Biochemist: The target is methylglyoxal synthase from Alphaproteobacteria: MSITLALVAHDRMKPALAEWAARHAAQLAPHRVVATATTGGVLRERNPHLAIRTVKSGPLGGDQQIGGMIAEGEIQALIFFPDPLAPQAHDVDVKALLRIALVYDVPCAFSPATADLLVAGGLLKG

The starting nanobody, numbered sequentially along its chain, is: DVQLQESGGGLVQAGGSLRLSCAASGSLSSAEIAGWWRQAPGKEREFVARIDKSGKTYLADSVKGRFTISIDSAENTLALQMNRLKPEDTAVYYCFADDRRVYWGQGTQVTVSS

In silico complex, binder last:
């Protein structure tokens, strides 16, 4: 069955997330992607066949919107590539997002290696 | 809560055509994606096709060129036109639609005899 995945990355990690999506393009194509605004733009450019809905950018509350969707059961996995070398003004929103994903036991990946394991484990088989 | 009901399945000979319909209790034009999966006996579910809100389609490689997916907004139905059917297309076909959550139907049987 088709699911909804949240795909988010900090600026420096957006190319890595888009490349990860391209490596799994056939397996992602049946599913809906929710992304923050600028992440969604980068994803669309590299992966024009994905079904992408955008929320606001991270600094403007996009992480909070995704957290609300997790709480409502609308998101089945979170793929979030943070920039570990750069602090963000909205880091509290990132922490809140991670907390709510744990509360609802949503599969999460914070690196390409872990995200690859989720796919290998059957996340995208429906 | 969206309710989905498939129709149009049945028995057809190889090379033939069928048109599946999926009626929805809510508006399909507001869905972010809608589409079809299928399951043959003893096999895992297989993606068939989906259409997004802008009308952009994506079809599985196994059905490209033979199947077409569409939404009829006037009838509020999702359709799957299946041409040049093969015995390997035999399966239960399930429709789905995304209205905040993904909803699915109970399925309709398609049987292609050789």
């Amino acid at each position: 069955m088709s699911i909804t995945l949240a795909l988010v990355a900090h600026d420096r990690m957006k190319p890595a997330l888009a490349e990860w999506a391209a490596r799994h393009a056939a397996q992602l194509a049946p599913h809906r992607v929710v992304a923050t605004a600028t992440t969604g733009g980068v994803l669309r450019e590299r992966n024009p066949h994905l079904a992408i809905r955008t929320v606001k950018s991270g600094p403007l509350g996009g992480d909070q919107q995704i957290g609300g969707m997790i709480a409502e059961g609308e998101i089945q996995a979170l793929i979030f590539f943070p920039d570990p070398l750069a602090p963000q003004a909205h880091d509290v929103d990132v922490k809140a997002l991670l907390r709510i994903a744990l509360v609802y036991d949503v599969p999460c990946a914070f690196s390409p290696a872990t995200a690859d394991l989720l796919v290998a484990g059957g996340l995208l088989k429906g | 809560d969206v309710q989905l009901q498939e129709s149009g399945g049945g028995l057809v000979q190889a090379g033939g055509s069928l048109r599946l319909s999926c009626a929805a209790s809510g508006s399909l034009s507001s869905a972010e994606i809608a589409g079809w999966w299928r399951q043959a006996p003893g096999k895992e579910r297989e993606f068939v096709a989906r259409i997004d809100k802008s009308g952009k389609t994506y079809l599985a490689d196994s059905v490209k060129g033979r199947f077409t997916i569409s939404i009829d907004s006037a009838e509020n139905t999702l359709a799957l036109q299946m041409n040049r059917l093969k015995p390997e297309d035999t399966a239960v076909y399930y429709c789905f639609a995304d209205d905040r959550r993904v909803y699915w139907g109970q399925g309709t049987q398609v049987t292609v005899s050789s």

Structural biologist: All structures and outcomes here are computed predictions, untested by experiment.

Biochemist: What do E32D and D98F together do to the binder's affinity?

Structural biologist: They lower predicted affinity sharply. Glu32 in CDR1 and Asp98 in CDR3 both rest against the target's Arg32, with Asp98 forming a salt bridge. The mutant cannot be placed reliably on the target. Losing that charge pair is a plausible cause, but the shorter side chain at 32 may contribute.

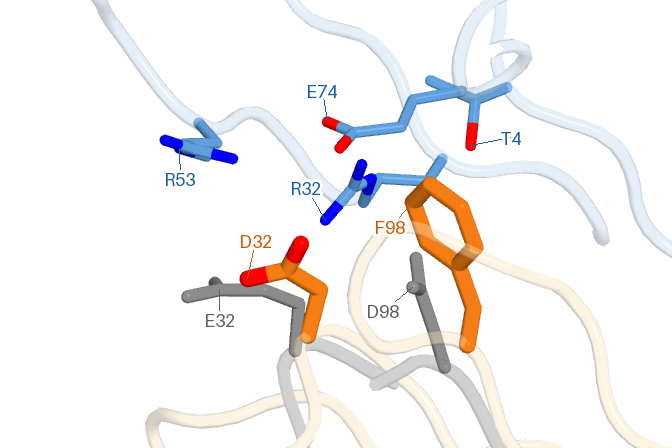
E32D and D98F overlaid on the earlier pose, with old side chains gray, new ones orange, and target residues including Arg32 and Arg53 blue. Here and below, any dashes link polar atoms that lie close in one sampled model; the discussion ignores those that don't recur across predictions.

Biochemist: In which direction does R100G push binding?

Structural biologist: Steeply downward, in the prediction. Arg100 in CDR3 makes a salt bridge with the target's Glu74. Glycine removes the charge and probably loosens the loop, and no clear binding mode emerges.

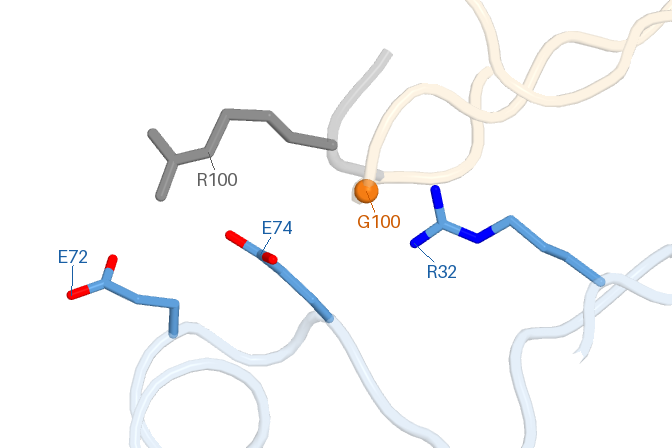
R100G overlaid on the earlier pose, near target Arg32, Glu72 and Glu74.

Biochemist: Does Y58T leave affinity intact?

Structural biologist: No, modelled affinity drops heavily. Tyr58 in CDR2 lays its ring against the target's Ala29 and His49. Threonine is probably too short to cover that surface, and the binder's placement becomes uncertain. The starting design remains the incumbent.

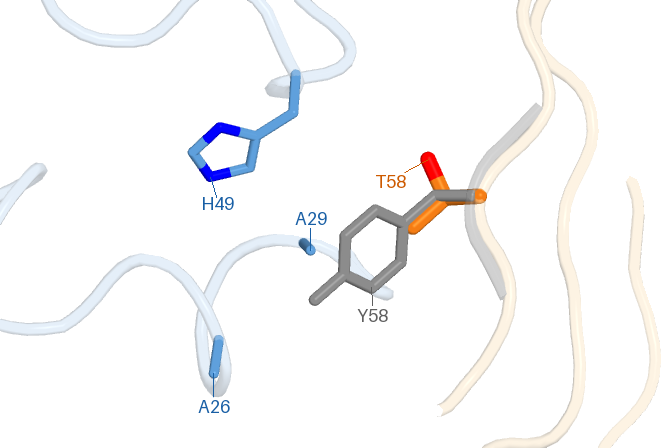
Y58T overlaid on the earlier pose, near target Ala26, Ala29 and His49.

Biochemist: Is D99E a gain or a loss for binding?

Structural biologist: A predicted gain, so this mutant becomes the incumbent. Asp99 in CDR3 has no consistent contact with the target, while the longer glutamate just grazes the target's Arg32. Bringing an acid nearer that positive charge might help, though so faint a contact explains little.

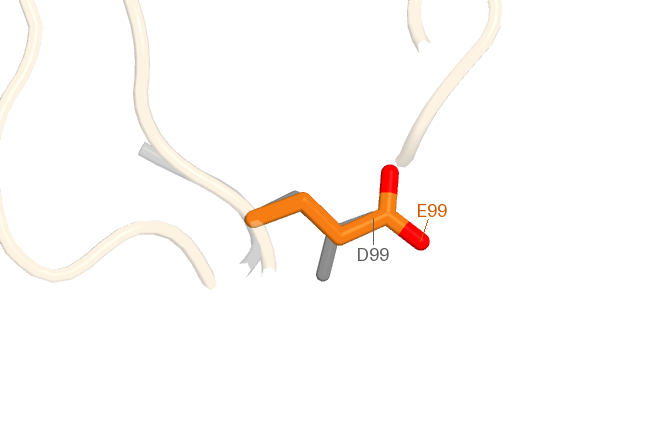
D99E, with no target residue near enough to be drawn.

Biochemist: Would D98Y be a step backward?

Structural biologist: Yes, computed binding worsens greatly, with no dependable fit. Tyrosine cannot replace the salt bridge from the binder's Asp98 to the target's Arg32. Both aromatic replacements here accompany large losses, suggesting that the site needs a compact acid.

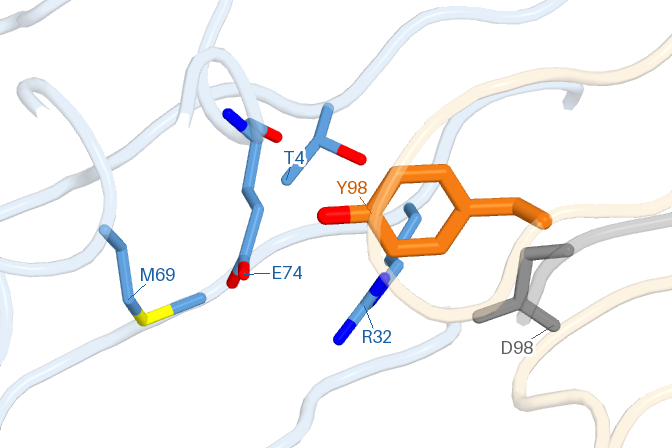
D98Y overlaid on the earlier pose, near target Thr4, Arg32, Met69 and Glu74.

Biochemist: What do Y58W and F96Y together do to affinity?

Structural biologist: They raise predicted affinity substantially, and both join Glu99 in the new incumbent. Trp58 keeps the contacts with target Ala29 and His49, and its larger ring reaches Ala25 and Ala26 in the target's helix. In CDR3, Tyr96 lies against target Ser2 as phenylalanine does, but adds hydrogen bonds to that serine and the backbone of target Pro30, as its hydroxyl allows.

Elsewhere, the binder's Ile33 trades target Arg32 for Pro30 and Ala51, and the binder's Arg50 settles against target Ala29. Broader nonpolar contact and new hydrogen bonds could both help, so neither mutation gets the credit alone.

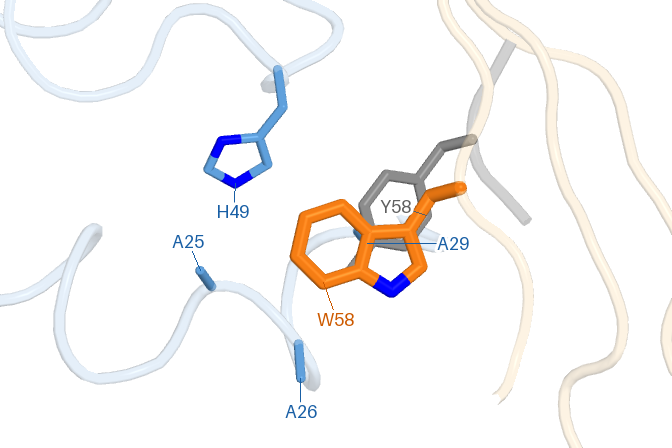
Y58W beside target Ala25, Ala26, Ala29 and His49.

Biochemist: Which way does R101W move binding?

Structural biologist: Far downward, as modelled. Arg101 in CDR3 hydrogen-bonds to the backbone of target Glu72. A rigid, bulky tryptophan probably cannot match arginine's reach, and the mutant finds no convincing position.

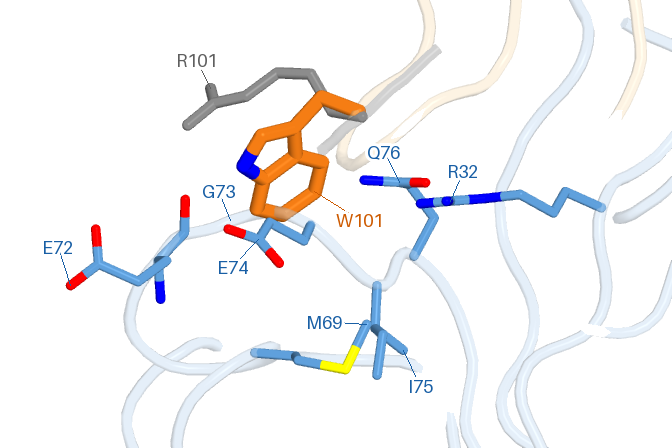
R101W overlaid on the earlier pose, near target residues including Glu72, Gly73 and Glu74.

Biochemist: Does affinity stay intact with D52E and R100T?

Structural biologist: No, it is predicted to fall sharply, leaving the complex ill defined. Asp52 in CDR2 only brushes target His49, Leu50 and Ala51. The incumbent's Arg100 pairs with target Glu74 and bonds through its own backbone to target Arg32. Losing the salt bridge would fit the R100G result, but D52E may also do harm.

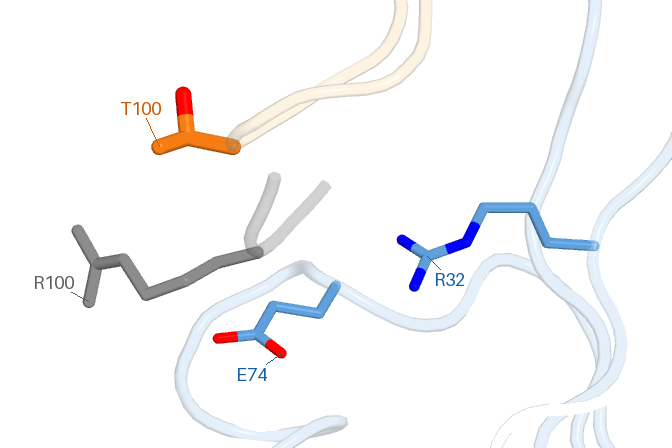
R100T beside target Arg32 and Glu74.

Biochemist: Is the reversal, E99D, a gain or a loss?

Structural biologist: Seemingly neither; predicted binding is about the same, and the incumbent keeps Glu99. That residue now hydrogen-bonds through its backbone to target Arg32, whereas Asp99 makes no lasting contact. Glutamate's earlier advantage is not evident in this background, and the contacts don't say why.

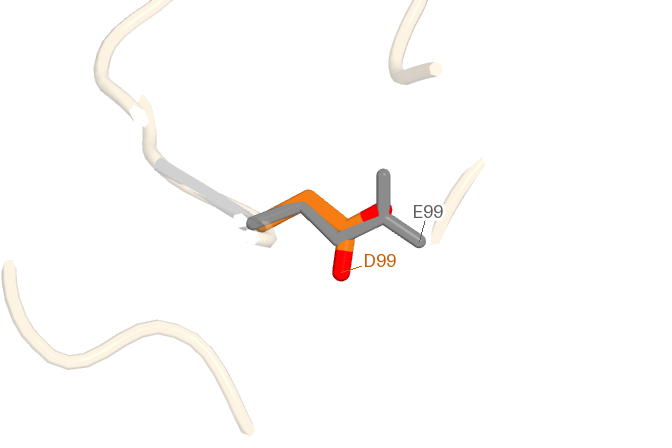
E99D, with no target residue close enough to appear.

Biochemist: Would W58E set the binder back?

Structural biologist: Yes, expected binding is much worse, with no settled orientation. The binder's Trp58 covers target Ala25, Ala26, Ala29 and His49, a largely nonpolar patch that offers a carboxylate little. Together with Y58T, this suggests a need for a broad aromatic face.

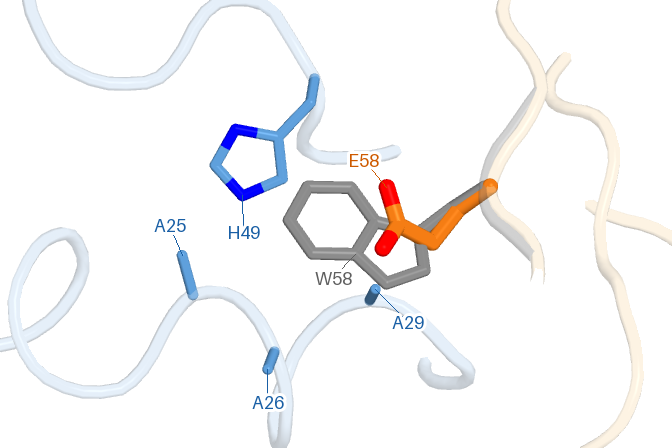
W58E overlaid on the earlier pose, near target Ala25, Ala26, Ala29 and His49.

Biochemist: What happens to affinity with I33F and V102T?

Structural biologist: Computed affinity falls a long way, and the new contacts cannot be trusted. Ile33 in CDR1 nestles against target Pro30, His31 and Ala51, while Val102 in CDR3 meets target Ser2 and Ile3. Phenylalanine may crowd its site, or threonine may be too polar for its own; the effects cannot be separated.

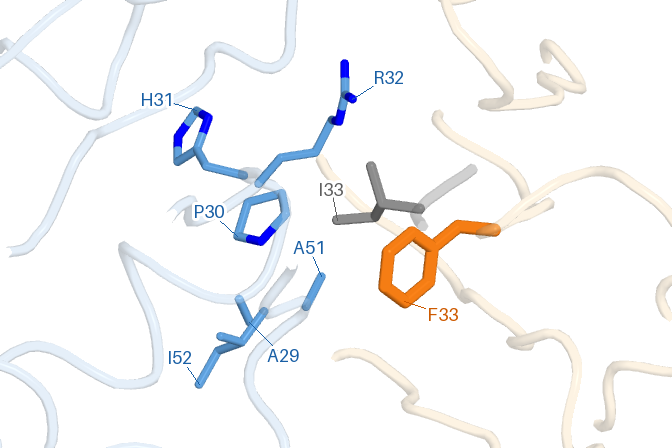
I33F among target residues including Pro30, His31 and Ala51.

Biochemist: In which direction does Y96R push binding?

Structural biologist: Strongly downward, by prediction. The binder's Tyr96 sits against target Ser2 and hydrogen-bonds to it and to the Pro30 backbone. Arginine can donate hydrogen bonds too, yet yields no credible arrangement, perhaps because a flexible, charged chain substitutes poorly for a ring.

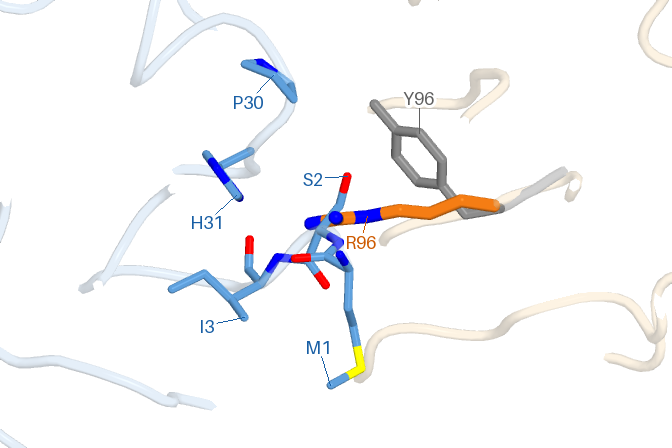
Y96R overlaid on the earlier pose, near target residues including Ser2, Pro30 and His31.

Biochemist: Does Y96I preserve affinity?

Structural biologist: No, modelled affinity drops steeply, and the binding geometry is unresolved. Isoleucine offers target Ser2 and Pro30 neither a ring nor a hydroxyl. Since phenylalanine supports a defined interface in earlier designs, aromatic shape probably matters beyond the hydrogen bonds.

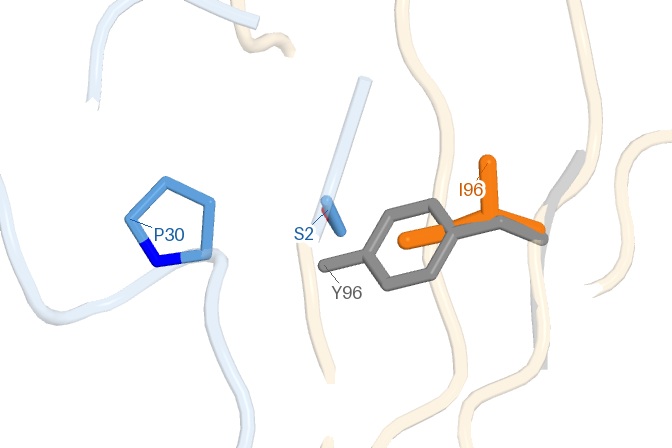
Y96I overlaid on the earlier pose, near target Ser2 and Pro30.

Biochemist: Do R100D and V102G amount to a gain or a loss?

Structural biologist: A large predicted loss, with no reliable placement. Aspartate puts a negative charge where the binder's Arg100 pairs with target Glu74, and glycine removes the side chain touching target Ser2 and Ile3. Either could be costly, though every mutant lacking Arg100 fares badly.

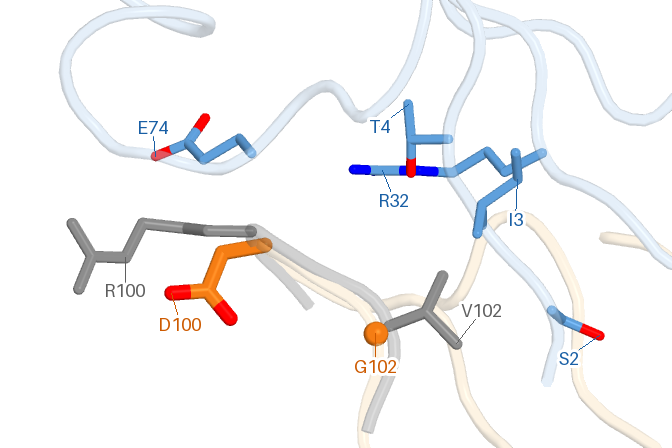
R100D and V102G overlaid on the earlier pose, near target residues including Ser2, Ile3, Arg32 and Glu74.

Biochemist: Would R50T be a step backward?

Structural biologist: Yes, binding is expected to weaken greatly. Arg50 in CDR2 leans on target Ala29 and hydrogen-bonds to the backbones of both Ala29 and His49. Threonine is presumably too short to span them, and where the mutant sits is unclear.

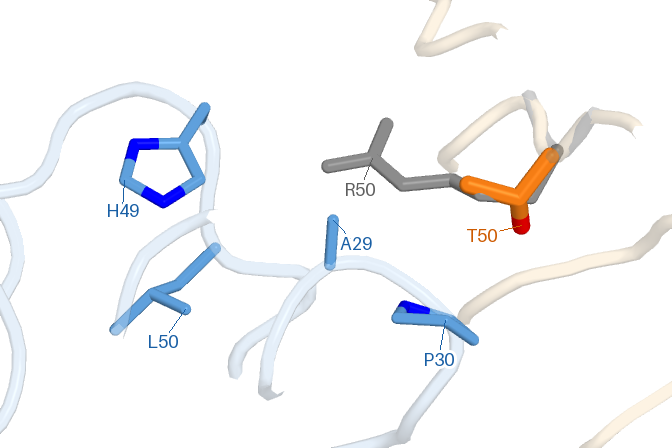
R50T overlaid on the earlier pose, near target Ala29, Pro30, His49 and Leu50.

Biochemist: What does D52L do to affinity?

Structural biologist: It lowers predicted affinity severely, leaving no well-defined complex. The binder's Asp52 only skims target His49, Leu50 and Ala51, so its contacts don't explain this. A small acid might support the shape of CDR2, which would also fit the loss in the mutant carrying D52E.

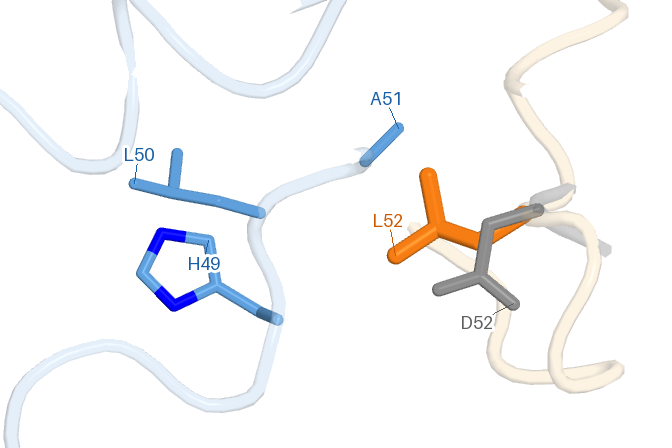
D52L overlaid on the earlier pose, near target His49, Leu50 and Ala51.

Biochemist: Which design comes out best overall?

Structural biologist: The incumbent carrying Y58W, F96Y and D99E, which has a confidently modelled interface and is predicted to bind far better than the start. Its sequence is: DVQLQESGGGLVQAGGSLRLSCAASGSLSSAEIAGWWRQAPGKEREFVARIDKSGKTWLADSVKGRFTISIDSAENTLALQMNRLKPEDTAVYYCYADERRVYWGQGTQVTVSS

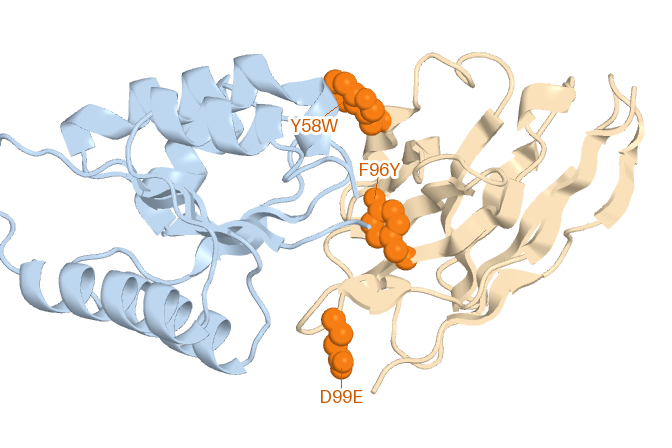
The whole final complex, with the target pale blue, the binder pale orange, and side chains that differ from the start as orange spheres.

Biochemist: What does this target want from a binder?

Structural biologist: The predictions favor aromatics at binder positions 58 and 96, best as a pair: tryptophan across the target's alanine-rich patch, and tyrosine bonding to its Ser2 and Pro30. They also favor complementary charges, with binder Asp98 facing target Arg32 and binder Arg100 facing target Glu74, plus long arginines at 50 and 101 to reach the target's backbone.

The binder's Ile33, Val102 and Asp52 are safest kept, although the first two are changed only in combinations. Position 99 accepts either acid once the aromatic pair is present. Framework residues Trp37, Arg45, Phe47 and Trp104 also meet the target, around Met1 and Pro30, but their importance is untested. The predictions argue against removing the rings, breaking the salt bridges, replacing the backbone-binding arginines, or assuming that a residue with little contact is free to change.